User: An exposed phenylalanine sits on a helix of my target, a protein-tyrosine phosphatase family protein from Prochlorococcus marinus. A 68-residue minibinder is modelled against the surface around it.

The target is: MKKFKSQRSFNIDWILVNELAIGRAPKYEQDFLKMRDEGIVSVLSLCREDEAEFPTQMRDLFRCERFILPDHKSGRIPSIEELNQAISLLAELKKNGPIFVHCIAAMERSPLVCMAWLIKEHNLKPQQSLDYMMQIHPGTNPLAEQFELLHEIKY

The starting binder is: MTPEEEAEALLRLKARIHRAMRKLIKESPDISNSTRLAYLKTNDVIRNTLLKDYGVDVDDYKESDFPD

Co-folded model of the target and the binder:
Amino acid sequence: MKKFKSQRSFNIDWILVNELAIGRAPKYEQDFLKMRDEGIVSVLSLCREDEAEFPTQMRDLFRCERFILPDHKSGRIPSIEELNQAISLLAELKKNGPIFVHCIAAMERSPLVCMAWLIKEHNLKPQQSLDYMMQIHPGTNPLAEQFELLHEIKY
Amino acid sequence: MTPEEEAEALLRLKARIHRAMRKLIKESPDISNSTRLAYLKTNDVIRNTLLKDYGVDVDDYKESDFPD
Repeated sequence: MKKFKSQRSFNIDWILVNELAIGRAPKYEQDFLKMRDEGIVSVLSLCREDEAEFPTQMRDLFRCERFILPDHKSGRIPSIEELNQAISLLAELKKNGPIFVHCIAAMERSPLVCMAWLIKEHNLKPQQSLDYMMQIHPGTNPLAEQFELLHEIKY
Repeated sequence: MTPEEEAEALLRLKARIHRAMRKLIKESPDISNSTRLAYLKTNDVIRNTLLKDYGVDVDDYKESDFPD
């Protein structure tokens, strides 16, 4: 197979305007400048450093934090304890202004954390959070077991 | 079909199924949660098949790479 090369595009999808945004891993200066221009002040990365680093320019522009979660390649789903820890870190960082959360492709890990945040902070049911995320961030595609984990979130 | 052509067909099928799910939820949000799960499980099977049988990671592609 001739390997399909995905066209380079970096989009910022606002889950809540001026509060929480999601996208693919930012890699280049134009990504960072777009994030800055849209008012983002913090970044939460859910992937390993070898998947997506925080270059110096990014650390100069944003408060950058990392909390690694497993994806379809890891042979497991996140535990509820890991998911709650990610939500807590997201909530802490959000106190400083708008936050951008990402993983590699924004299909599994970052949409899952965003759905969990919506459930906990805005009292959505898991299916409502999925439906919302699929509308505002069309790439949203958690594993079935990741989606089922959302039912374990307690207010 | 070559293995590469098979993998591309699976990527295209996954994209079509995901678009169908998104459209259904937008047009009929009162569908059962088990229907939502059925779509996710179908996508899980395709994703796993691509990785295990073809060495293809869906994270390397966008849905828009595979239009209808």

How do they meet?

Expert: The structures and binding effects are all computed, not measured, and may be mistaken. That phenylalanine is the target's F147, which faces the binder's second helix. The first helix lies against the target's M134 and P138, and the binder's tail runs past the target's K73, R24 and F4.

User: Is the variant with Y39→F in the second helix and E63→F in the tail predicted to improve on the starting design?

Expert: Yes, it is a predicted improvement. The binder's E63 only grazes the target's P138, whereas F63 rests on M107, G139 and N141, a patch that plausibly suits a nonpolar ring better than a charge. Position 39 has no lasting target contact as either residue. The binder's R47 also loses its salt bridge to the target's E108. F63 looks the likelier contributor, but neither replacement is tried alone. Both carry forward in the current lead.

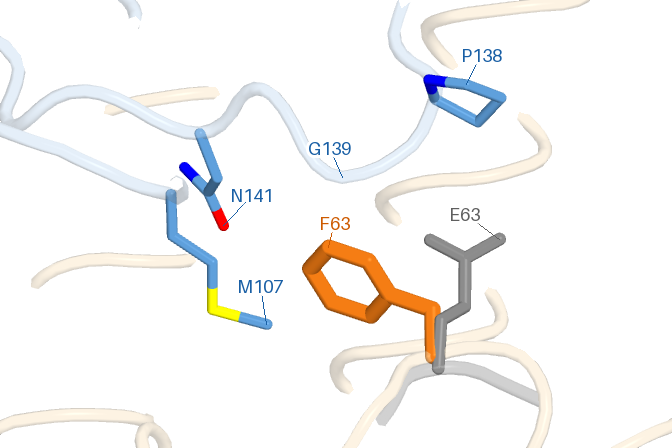
E63→F near the target's M107, P138, G139 and N141, with the old side chain gray, the new one orange and target residues blue. Here and below, any dashes link polar atoms that lie close in one sampled model; the text follows the consensus of the predictions, so the two can differ.

User: Does K62→E, in the tail, make this a weaker binder?

Expert: Not weaker, just about equivalent in the prediction. The binder's K62 hydrogen-bonds to the target's S6 and the backbone of Q7, and lies against R24. E62 exchanges these for a salt bridge with the target's R8, which may offset the loss. The current lead keeps K62.

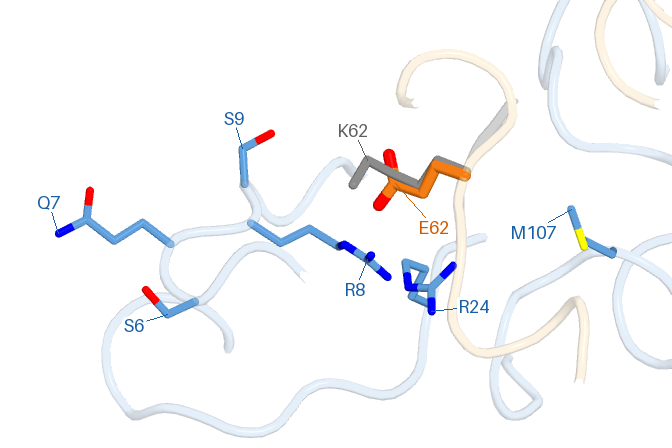
K62→E beside the target's S6, Q7, R8, S9 and R24.

User: True or false: L51→I, in the second helix, weakens binding.

Expert: False; predicted binding barely shifts. The binder's L51 only brushes the target's H72 and K73, and I51 brushes H72, so branching probably matters little at this fringe. The binder's D57 loses some contact with those target residues, at no evident cost. L51 stays.

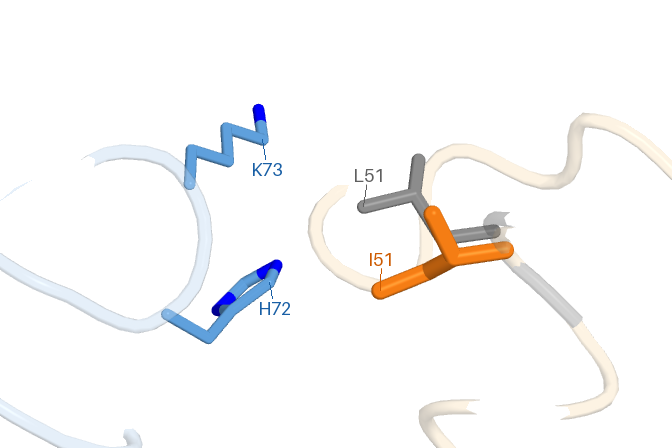
L51→I next to the target's H72 and K73.

User: Would R36→Q, also in the second helix, improve on the current lead?

Expert: No, it is predicted to be a large step backward. The binder's R36 lies along the target's Q127 and L130 and forms a salt bridge with D131. Q36 keeps that packing and hydrogen-bonds to D131 and the Q127 backbone, but it is neutral. Hydrogen bonds apparently cannot stand in for the charge pair, so R36 remains.

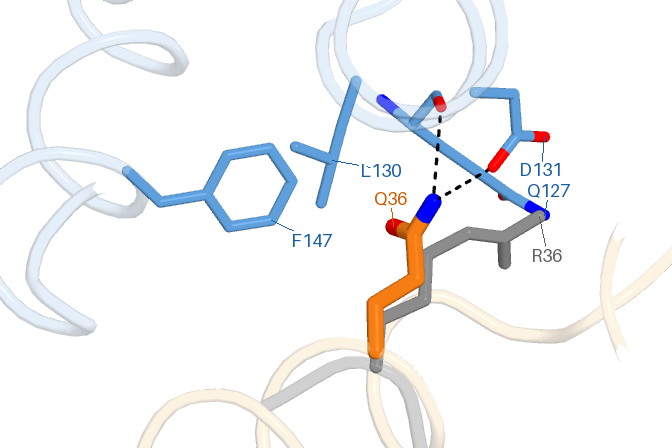
R36→Q among the target's Q127, L130, D131 and F147.

User: Is the binder any weaker with N43→Q?

Expert: Not weaker; in fact it is predicted to be stronger. From the second helix, the binder's N43 hardly reaches the target's N141, while Q43 settles against it. The extra methylene seems to close the gap while keeping a polar amide beside a polar partner. The gain comes although the binder's H18 loses packing on N141, and its L37 and K41 on A144. Q43 joins the current lead.

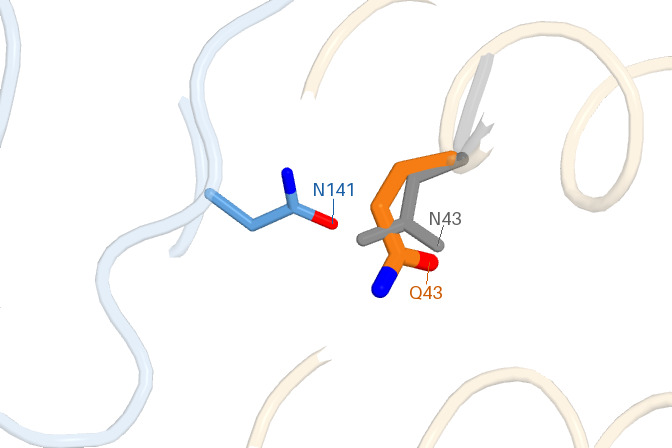
N43→Q beside the target's N141.

User: True or false: D53→K makes it a weaker binder.

Expert: False; the computed binding is much the same. Neither side chain at this second-helix position keeps in contact with the target, which probably explains why reversing the charge matters so little. D53 is retained.

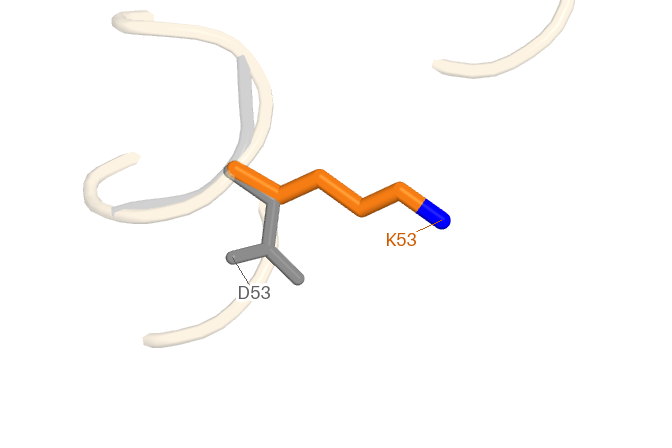
D53→K, with no target residue near enough to be drawn.

User: Is the S34→A variant expected to improve on the current lead?

Expert: Yes, the prediction is an improvement. The contacts don't explain it, since neither S34 nor A34 has a lasting one with the target. Alanine favors helices more than serine does, so it may steady the binder's second helix near R36 and L37. A34 is carried forward.

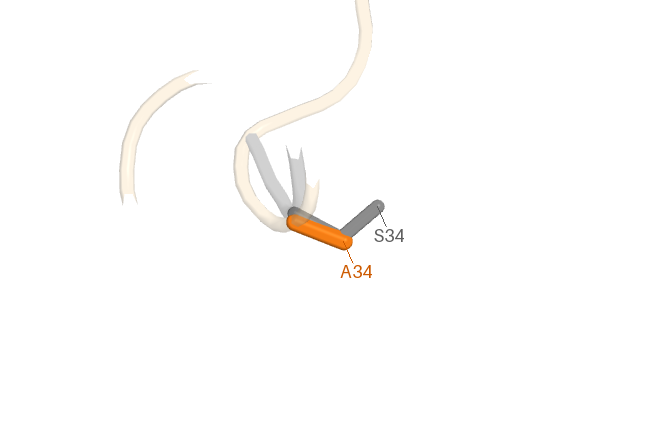
S34→A, with no target residue within drawing range.

User: Does R36→D leave the binder weaker?

Expert: Yes, it is predicted to be weaker. D36 touches the target's L130 and F147, but replaces the salt bridge with a negative charge close to the target's D131. The drop is smaller than the one with glutamine, so charge cannot be the whole story. New packing, including the binder's F39 on M134 and L40 on L130, may cushion it. The current lead keeps R36.

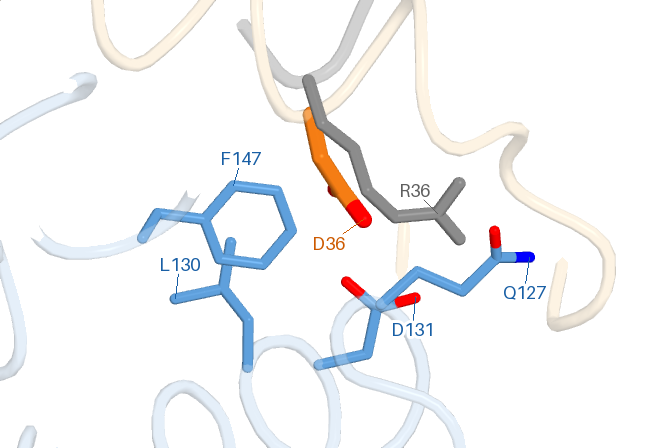
R36→D facing the target's Q127, L130, D131 and F147.

User: True or false: H18→L with I25→N, both in the first helix, weakens binding.

Expert: True, predicted binding becomes far weaker. The binder's H18 hydrogen-bonds to the backbone of the target's P138, and I25 sits on D131 and M134. Neither new residue holds a contact. Leucine's side chain cannot make that hydrogen bond, and asparagine offers less nonpolar surface, but their shares of the loss cannot be separated. Both replacements are dropped.

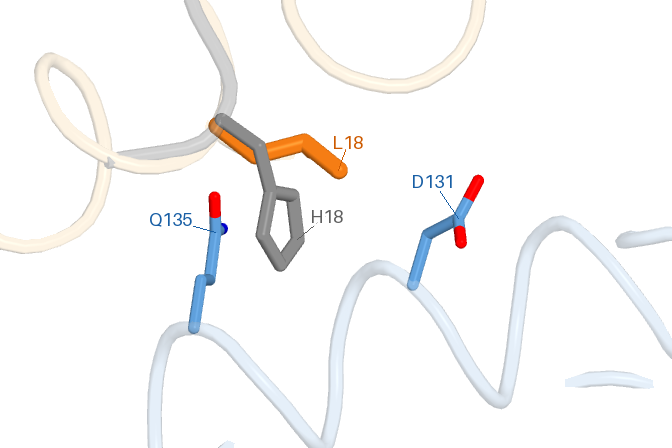
H18→L, with the old binder laid onto the new pose and the target's D131 and Q135 drawn.

User: Do R36→Y and the tail replacement Y61→M together improve on the current lead?

Expert: No, they are a large step backward in the prediction. The binder's Y36 still lies on the target's Q127 and L130 but has no salt bridge to D131. M61 keeps the tyrosine's contact with the target's F4, and adds K5 and a backbone hydrogen bond to R24. Meanwhile the binder's F63 slips off M107 and N141. Losing R36 fits the earlier declines, though M61 could contribute too. Neither is kept.

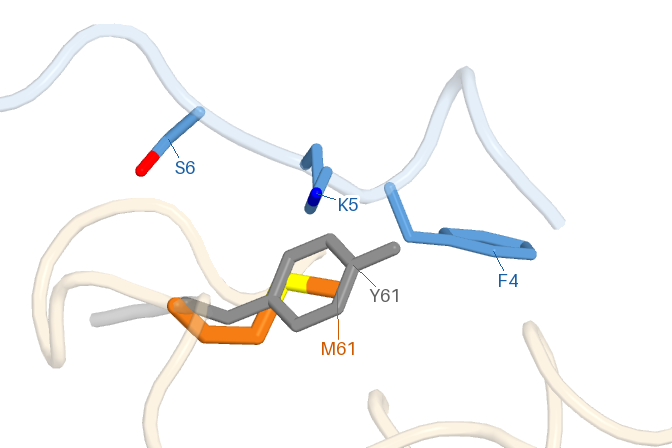
Y61→M near the target's F4, K5 and S6.

User: Does combining R36→L and R47→S in the second helix make a weaker binder?

Expert: Yes, a far weaker one is predicted. The binder's L36 touches the target's Q127 and F147 but cannot pair with D131. R47 lies against the target's H72 and L143 and hydrogen-bonds to N141, all of which the short S47 loses. The cost of either replacement alone is unknown, and both arginines stay.

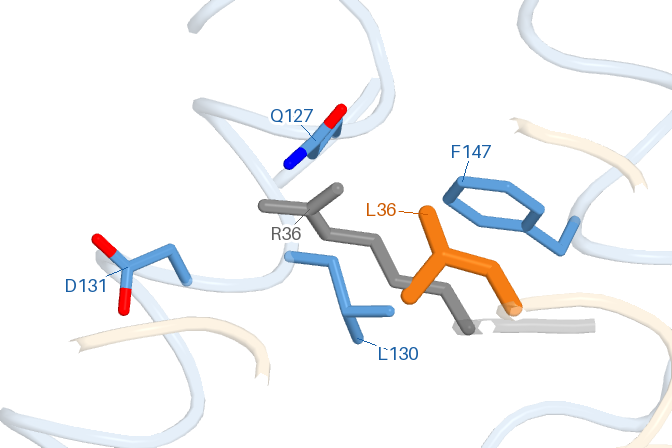
R36→L amid the target's Q127, L130, D131 and F147.

User: True or false: K62→D weakens the binder.

Expert: True, it is modelled as weaker. The binder's D62 gives up the lysine's hydrogen bonds to the target's S6 and Q7 and only skims F4, S9 and R24. The neighboring F63 also loses G139 and N141. Since glutamate is tolerated here, negative charge alone is an unlikely cause; aspartate may be too short to pair with the target's R8. K62 remains.

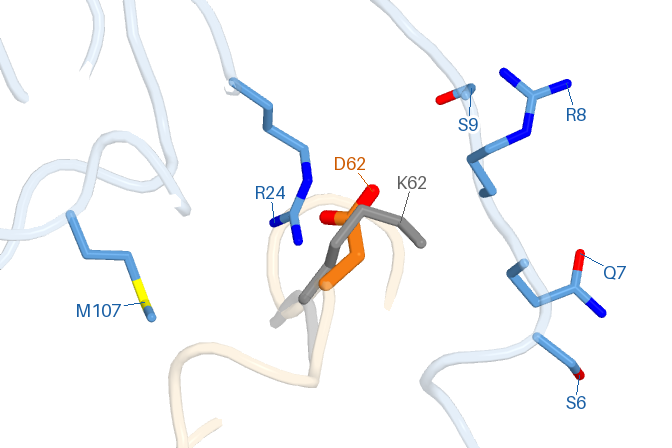
K62→D beside the target's S6, Q7, R8, S9 and R24.

User: Would D59→S, in the tail, be an improvement on the current lead?

Expert: No, it is a predicted step backward. The binder's D59 sits near the target's acidic D71 and E108, which looks unfavorable, but it also nestles against I104 and A105. S59 removes the like charge and keeps the backbone hydrogen bond to the target's R24, yet loses that packing. The fit seems to be worth more than relief from repulsion, so D59 stays.

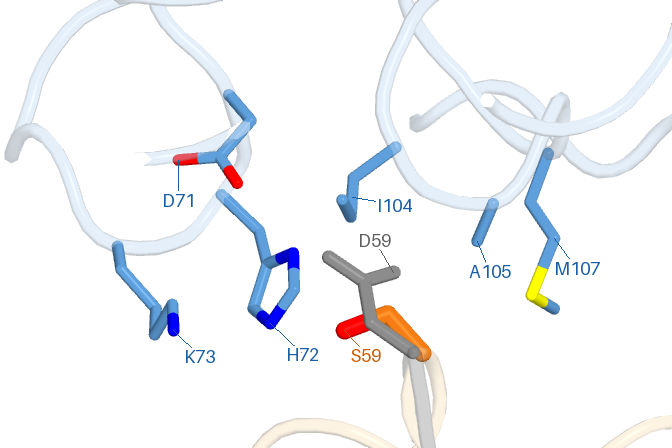
D59→S near the target's D71, H72, K73, I104 and A105.

User: Is binding weaker with N33→D and L37→K in the second helix?

Expert: Yes, it is expected to be much weaker. In the current lead, the binder's N33 touches the target's Q127, and L37 covers A144, F147 and E148. The variant adopts a different pose in which neither new residue holds the target. A charge on that largely nonpolar patch is a plausible cause, but K37 is not tried without D33. Both are discarded.

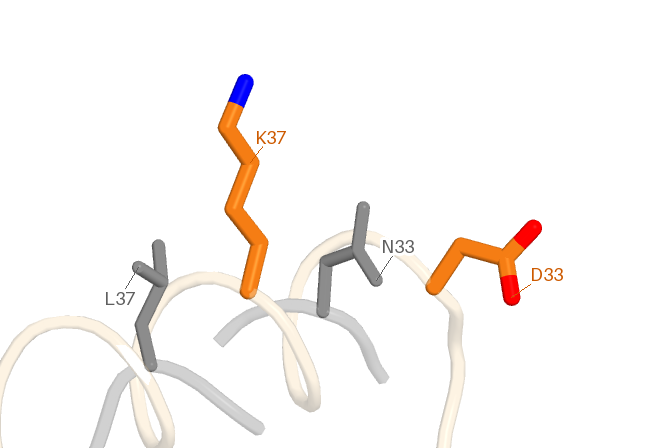
N33→D and L37→K, with the old binder laid onto the new pose and no target residue close enough to be drawn.

User: True or false: R22→F, in the first helix, makes a weaker binder.

Expert: True, by a wide predicted margin. The binder's R22 lies across the target's M134 and P138, hydrogen-bonds to the M134 backbone, and bonds to Q135 through its own backbone. Phenylalanine has neither arginine's flexibility nor its hydrogen-bonding tip, which may be why it fares poorly. The variant cannot be placed reliably on the target, so its contacts are unknown. R22 is retained.

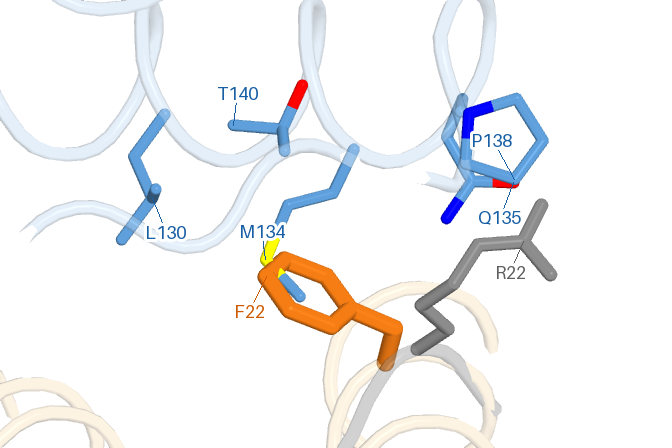
R22→F, with the variant laid onto the earlier design's pose near the target's M134, Q135 and P138.

User: Is L40→R, in the second helix, predicted to improve on the current lead?

Expert: No, the prediction is a large step backward. The binder's L40 nests against the target's P142, A144 and F147. With R40 the binder sits differently, and the arginine has no lasting target contact. This nonpolar patch probably cannot accommodate a long, charged side chain. L40 stays.

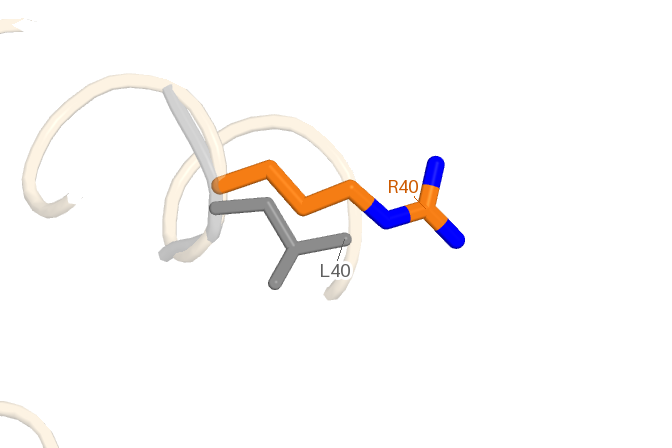
L40→R, with the old binder laid onto the new pose and no target residue near enough to be drawn.

User: Which design comes out best overall?

Expert: The one carrying S34→A, Y39→F, N43→Q and E63→F. It is predicted to bind far better than the start, with a confidently modelled interface.

Its sequence is: MTPEEEAEALLRLKARIHRAMRKLIKESPDISNATRLAFLKTQDVIRNTLLKDYGVDVDDYKFSDFPD

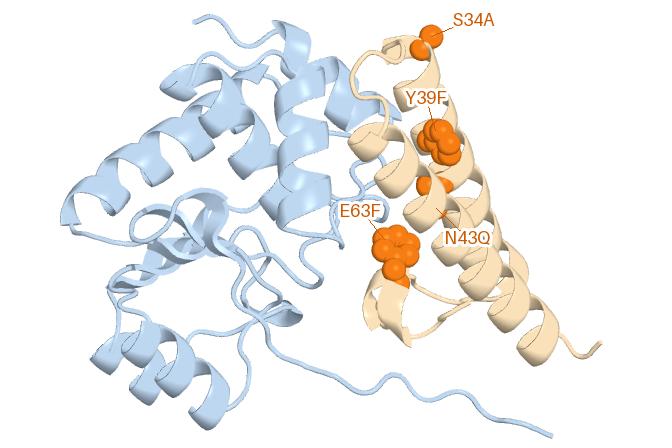
The whole final complex, with the target pale blue, the binder pale orange and side chains that differ from the start as orange spheres.

User: What does this target want from a binder?

Expert: The predictions favor long, hydrogen-bonding arginines at binder position 36, paired with the target's D131, and at 22, against M134 and P138. They favor leucine at 40 on the patch around the target's F147, glutamine at 43 to reach N141, and helix-friendly alanine at 34. The binder's H18, I25, L37, R47 and F63 also appear to carry the interface, though their evidence comes from paired replacements. In the tail, aspartate beats serine at 59, and position 62 accepts a long side chain of either charge. Positions 51 and 53 tolerate the replacements tried.

The predictions argue against giving up the salt bridge to D131, placing an aromatic ring at 22, shortening the side chains at 59 or 62 to serine or aspartate respectively, and pushing charge onto the nonpolar surface around the target's F147.